The target is the bifunctional adenosylcobalamin biosynthesis protein from Alphaproteobacteria.

Target sequence: MTVILVTGGARSGKSRRAEVRARSFAGQPVYIATAEALDAEMDERIARHRARRGNDWIEREVPLDLVEALTETDGAGARLVDCLTLWLSNLLHAERDWPQEVMRLANALPRQQSPVILVTNEVGLGIVPDNALARTFRDAAGLMNQTIAEVANEVEFVVAGLPMKLK

Starting minibinder sequence: MSIKELKKFIEEIEKKAEESDNDVEVAAYIFFALVMLLFAFKKFKKKDKKDDEDEEYLKKLIKYYRKKLQIYLL

Predicted starting complex, target first:
Amino acid sequence: MTVILVTGGARSGKSRRAEVRARSFAGQPVYIATAEALDAEMDERIARHRARRGNDWIEREVPLDLVEALTETDGAGARLVDCLTLWLSNLLHAERDWPQEVMRLANALPRQQSPVILVTNEVGLGIVPDNALARTFRDAAGLMNQTIAEVANEVEFVVAGLPMKLK
Amino acid sequence: MSIKELKKFIEEIEKKAEESDNDVEVAAYIFFALVMLLFAFKKFKKKDKKDDEDEEYLKKLIKYYRKKLQIYLL
Repeated sequence: MTVILVTGGARSGKSRRAEVRARSFAGQPVYIATAEALDAEMDERIARHRARRGNDWIEREVPLDLVEALTETDGAGARLVDCLTLWLSNLLHAERDWPQEVMRLANALPRQQSPVILVTNEVGLGIVPDNALARTFRDAAGLMNQTIAEVANEVEFVVAGLPMKLK
Repeated sequence: MSIKELKKFIEEIEKKAEESDNDVEVAAYIFFALVMLLFAFKKFKKKDKKDDEDEEYLKKLIKYYRKKLQIYLL
């Protein structure tokens, strides 16, 4: 089993790097998008990103149930989850038990037969509104990323399109 | 936090996001705005008396920031 976490800033090139990693494994890769088609404009944006990636991906829209999607797509090509930051925001919006969901994901990842590449973002580093609630949610994003990084075999930080191996 | 205080906080976040040229900062500001709105809405739903204008305000901004976050990270 191979679990790769790719992190960086929003415009760092981390998604393109994750695509490179996913394609490097045998089999047809699966793109698991946590973004939703919230309106017609978003639907068009999602379609443009799909077209850029090419026709060689199996595409899944999975805003909430990541563990189920990973289980259903296991055993063949790599799965690329893009991204954990949006996933967390979706869990919060749906009023799901996000600590439990993060632990479910962390427990499921080592059991996967085919590779999983997960994209996340560096949010909350040093930016803390003067508010106890904001501090709690900054910690949530950090805890999610730390929890997944702990179970990952490799962690890459991408800046200016260049990957730096952290683990 | 009152709705009035929340409006002021969101305006401050928008200003800081517009002034930033750091994509980590911008993503963080958008994320925090969304999270604060979601928490405020959860507390709002528990009130005995609910202002329809306040409810519509919160729903509209949550939808806006969910979309904004997706656009920025996508």

All structures and binding effects described here were predicted by computation, and none was measured.

The first trial made the mutation p.Tyr72Leu in the binder's third helix, where the tyrosine lay against target Ala10 and Arg11. It was predicted to leave binding much as it was, so the starting design remained the baseline. Leucine kept Ala10 and lost Arg11, while binder Leu73 picked up target Cys83. The aromatic ring appeared dispensable.

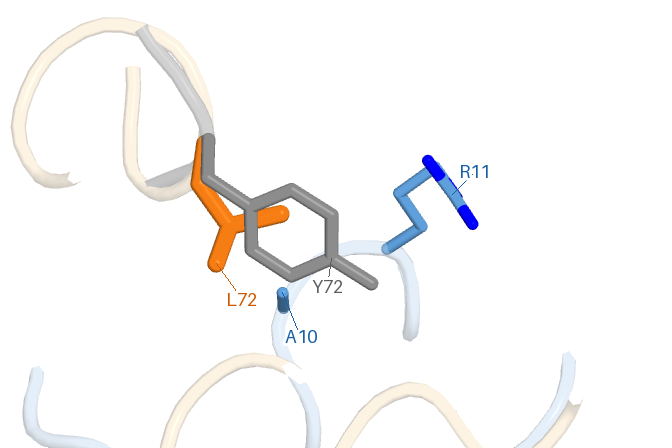
The p.Tyr72Leu site by target Ala10 and Arg11, with the old side chain gray, the new one orange and target residues blue. Only one of the repeated predictions is pictured each time, with dashes for its possible hydrogen bonds; the discussion ignores those that don't recur across predictions.

Next came p.Ile71Glu, at the neighboring isoleucine that rested on target Met42 and Arg45. The binder ended up with about the same predicted affinity, and the baseline stood. Glutamate kept both contacts and added a backbone hydrogen bond to Arg45, but brought its negative charge near target Glu41. Gain and repulsion may have canceled.

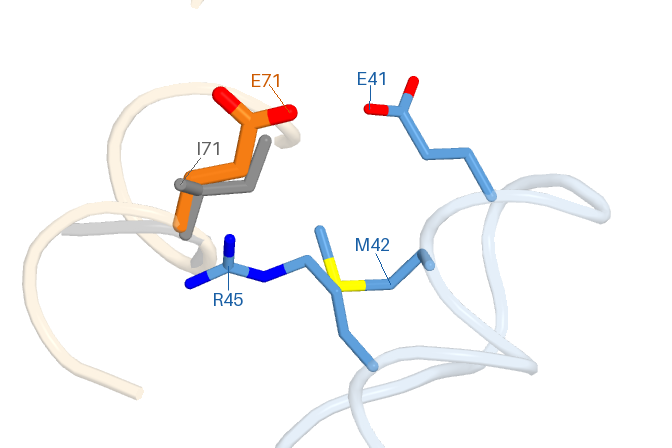
The p.Ile71Glu site with target Glu41, Met42 and Arg45.

In the binder's second helix, p.Asp23Tyr replaced an aspartate that touched target Gly9 and Arg11 and hydrogen-bonded to the backbone of Ala10 and Arg11. When tyrosine was introduced, the modelled complex was weaker, and the mutation was dropped. The ring touched only Arg11, and the hydrogen bonds were gone. A small carboxylate is well suited to accepting hydrogen bonds from a loop's backbone amides, a role the bulky tyrosine probably could not fill.

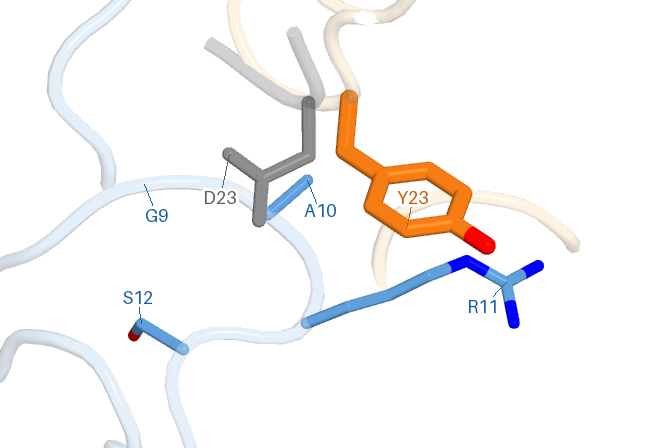
The p.Asp23Tyr site along the target loop from Gly9 to Ser12.

The mutation p.Leu74Met changed the binder's C-terminal residue, which leaned on target Arg45 and His49. This variant matched the baseline in computed binding and was not retained. Methionine held both contacts and also reached target Ile46, suggesting that one flexible hydrophobic side chain could stand in for another here.

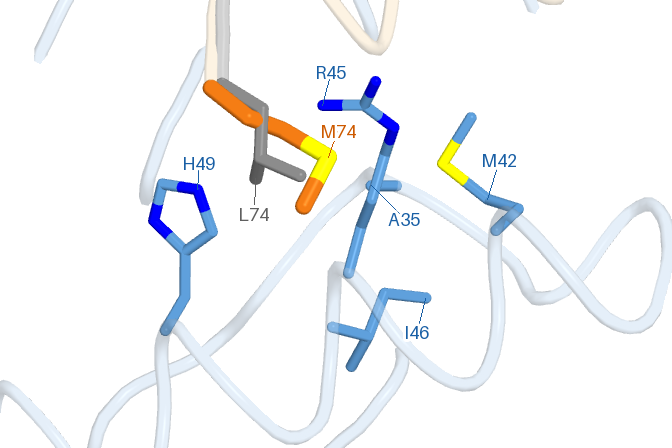
The p.Leu74Met site near target Arg45, Ile46 and His49.

The following trial, p.Lys63Phe, altered a lysine in the binder's third helix that had no consistent contact with the target. Predicted affinity improved, and the variant became the baseline. Phenylalanine settled against target Leu38 and Asp39. Covering the nonpolar Leu38 side chain with a ring likely turned an idle position into a useful extension of the interface.

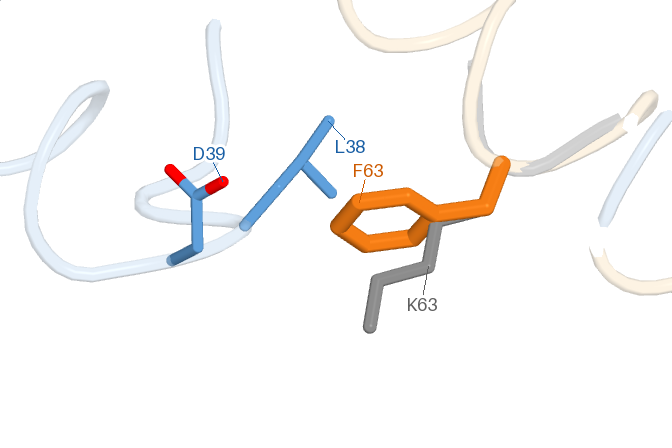
The p.Lys63Phe site beside target Leu38 and Asp39.

With Phe63 in place, p.Lys42Ile replaced a second-helix lysine that only grazed target Glu95. Versus the baseline, the variant was predicted to be an equally good binder, and it was set aside. Isoleucine made contact with Glu95, while binder Leu74 slipped away from target Arg45 and Ile46. A hydrocarbon side chain presumably had little to gain beside a carboxylate.

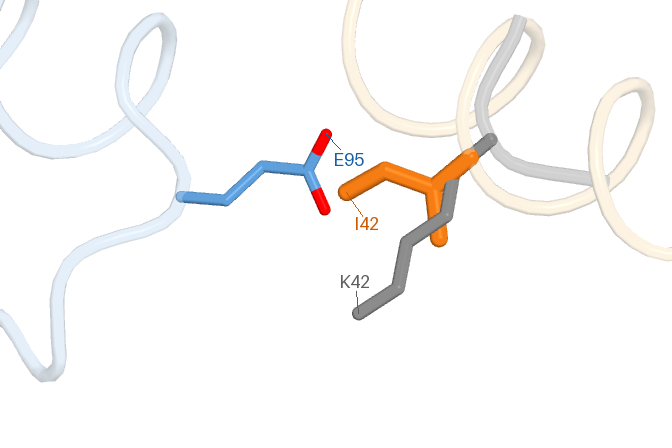
The p.Lys42Ile site next to target Glu95.

The mutation p.Lys67Ser shortened a third-helix lysine that lay along target Met42 and formed salt bridges with Asp39 and Glu41. It greatly weakened predicted binding, so Lys67 stayed. Serine merely brushed target Leu38 and Asp39, and farther away, binder Asp23 lost its hydrogen bond to target Ala10. This acidic patch seemed to need lysine's reach and positive charge, neither of which serine offers.

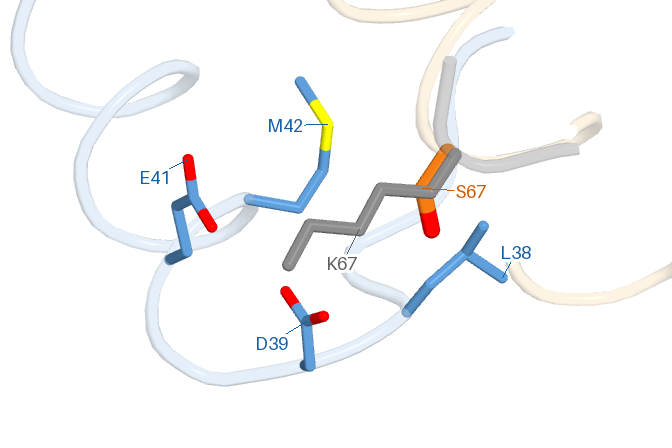
The p.Lys67Ser site with target Leu38, Asp39, Glu41 and Met42.

Back at the binder's C-terminus, p.Leu74Lys replaced the leucine, which in this baseline touched target Arg45, Ile46 and His49. The binder was predicted to bind worse, and the mutation was discarded. Lysine kept His49 and gained a hydrogen bond to target Tyr31 and a salt bridge with Asp82, but left Arg45 and Ile46. Those polar bonds probably did not repay the lost packing and the cost of stripping water from a charge.

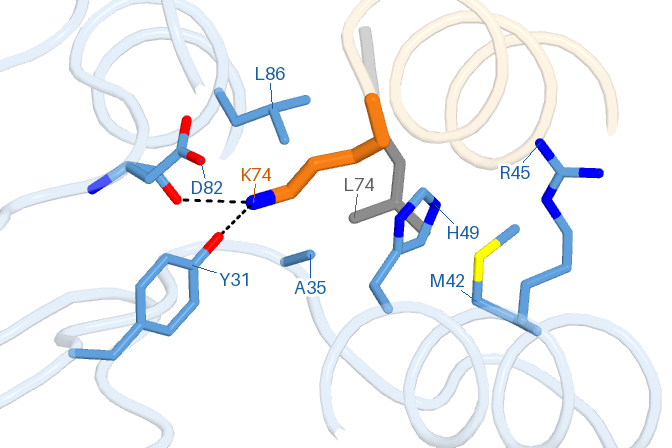
The p.Leu74Lys site among target Tyr31, Arg45, His49 and Asp82.

The next trial made p.Val35Phe in the binder's second helix, where valine touched only target Phe137. With this mutation the modelled complex was tighter, and it joined Phe63 in the baseline. The ring spanned target Leu92, Leu133, Thr136 and Phe137. Binder Phe32 also gained contact with Phe137 as binder Phe39 lost it. The larger side chain likely filled a mostly hydrophobic hollow that valine had left partly empty.

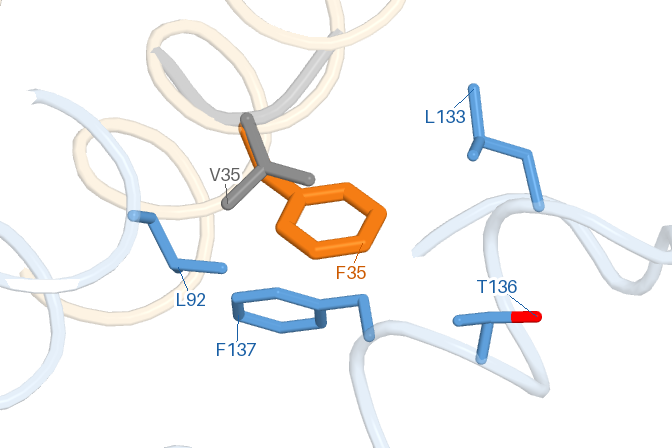
The p.Val35Phe site with target Leu92, Leu133, Thr136 and Phe137.

In the same helix, p.Val24Thr put a hydroxyl on a binder side chain that rested against target Glu122. The variant performed about as well as the baseline in predicted binding and was not kept. Threonine only skimmed target Gly9, Ala10, Glu122 and Gly126, and binder Asp23 lost its hydrogen bonds to the target backbone. The contacts did not explain why that loss cost so little, and it cautioned against attributing the p.Asp23Tyr result to those bonds alone.

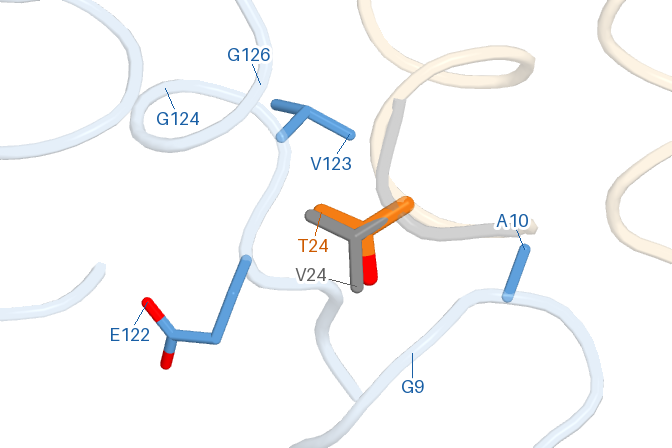
The p.Val24Thr site near target Gly9, Ala10, Glu122 and Gly126.

The mutation p.Leu74Glu placed an acid at the binder's terminal position, where leucine now touched only target His49. Predicted affinity was severely compromised, and the baseline was unchanged. The variant could not be placed reliably on the target, so its contacts were unknown. Repulsion from nearby target Asp82 was conceivable, but since lysine had also been unfavorable, the simpler inference was that this partly hydrophobic site disfavored either charge.

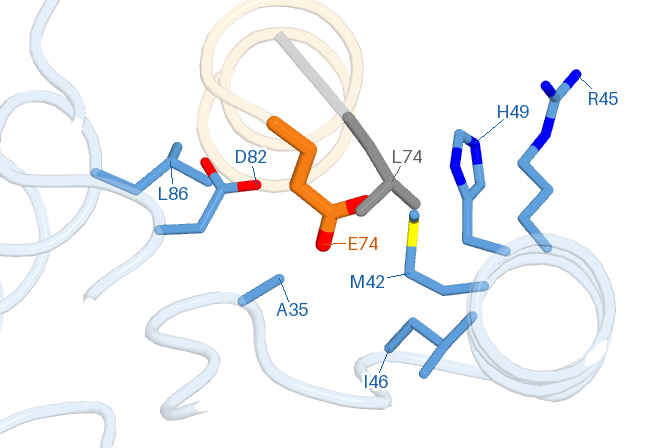
The p.Leu74Glu variant laid onto the earlier design's pose, near target Arg45, Ile46, His49 and Asp82.

Then p.Phe35Leu exchanged the binder ring that contacted target Leu92, Leu133, Thr136 and Phe137. Versus the baseline, this variant was predicted to be a far weaker binder, so Phe35 was retained. Leucine reached only Leu92 and Phe137, and binder Phe31 lost its hold on those same residues. Taken with valine, this suggested that hydrophobicity alone was insufficient and that the hollow favored a broad aromatic side chain.

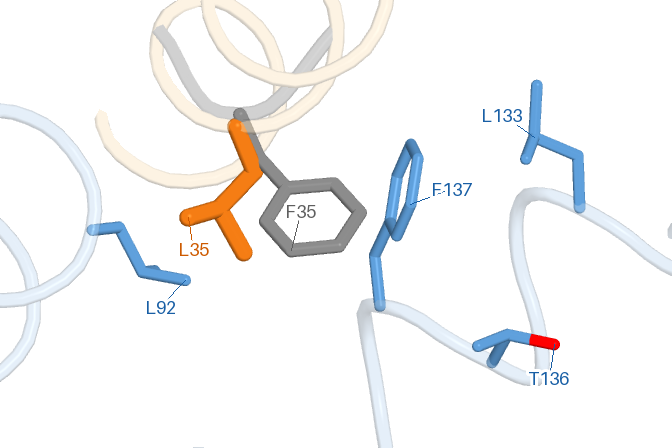
The p.Phe35Leu site with target Leu92, Leu133, Thr136 and Phe137.

Another trial, p.Leu74Ile, swapped the binder leucine beside target His49 for its isomer. This left computed binding essentially as it was, and leucine stayed. Isoleucine kept the His49 contact and added a hydrogen bond to it through its own backbone. With leucine, methionine and isoleucine all tolerated, nonpolar character seemed to matter more here than exact shape.

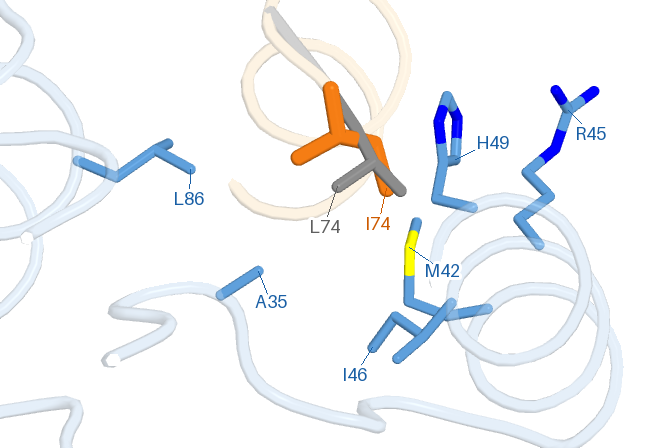
The p.Leu74Ile site near target Arg45, Ile46 and His49.

The mutation p.Ile71Val trimmed the binder isoleucine lying on target Met42 and Arg45. The binder ended up binding about as well as before in the prediction, and the baseline held. Valine kept Arg45 but no longer reached Met42. As glutamate had also been accepted, this position appeared fairly permissive.

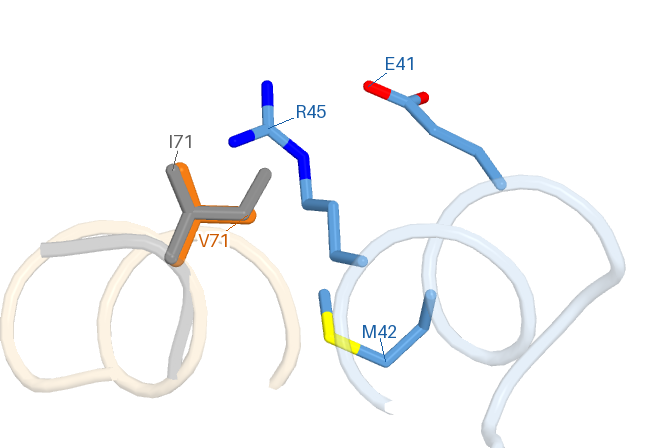
The p.Ile71Val site with target Glu41, Met42 and Arg45.

In the binder's second helix, p.Ala28Thr replaced an alanine that touched target Val123. When threonine was introduced, the predicted complex was tighter, and the variant became the baseline. Threonine traded the Val123 contact for a hydrogen bond to the backbone of target Gly124. Elsewhere, binder Arg66 gained a hydrogen bond to target His93, and binder Gln70 added packing against target Glu36. A short hydroxyl-bearing side chain probably suited the exposed backbone of the Gly124 loop, though the distant adjustments may have contributed.

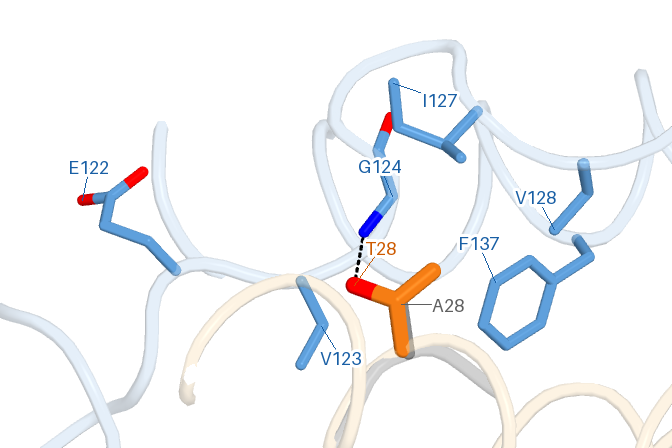
The p.Ala28Thr site by target Val123, Gly124 and Ile127.

The best design overall carried p.Ala28Thr/p.Val35Phe/p.Lys63Phe. It was predicted to bind far better than the starting design, and its interface was modelled with confidence.

Final sequence: MSIKELKKFIEEIEKKAEESDNDVEVATYIFFALFMLLFAFKKFKKKDKKDDEDEEYLKKLIFYYRKKLQIYLL

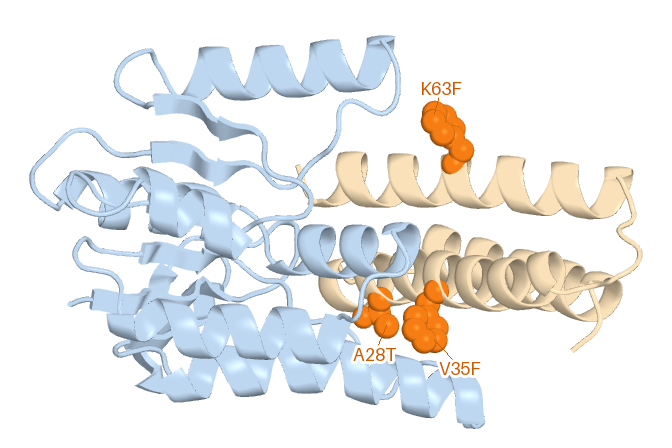
The final complex, with the target pale blue, the binder pale orange and side chains that differ from the start as orange spheres.

For this target, the predictions favored a hydrophobic center bordered by well-placed polar groups. In the binder's second helix, they favored phenylalanine at position 35 against target Leu92, Leu133, Thr136 and Phe137, flanked by the untested binder Phe31 and Phe32. They also favored threonine at 28 for the target Gly124 backbone and aspartate at 23 for the loop holding Ala10 and Arg11. In the third helix, they favored phenylalanine at 63 over target Leu38 and a long, positive side chain at 67 for Asp39 and Glu41, followed by a nonpolar residue at 74 beside His49. Binder Arg66, Gln70 and Leu73 also made extensive contacts but were never varied, while positions 24, 42, 71 and 72 tolerated the substitutions tried. The predictions argued against a smaller aliphatic residue at 35, a bulky ring at 23, a short neutral residue at 67 and either charge at 74.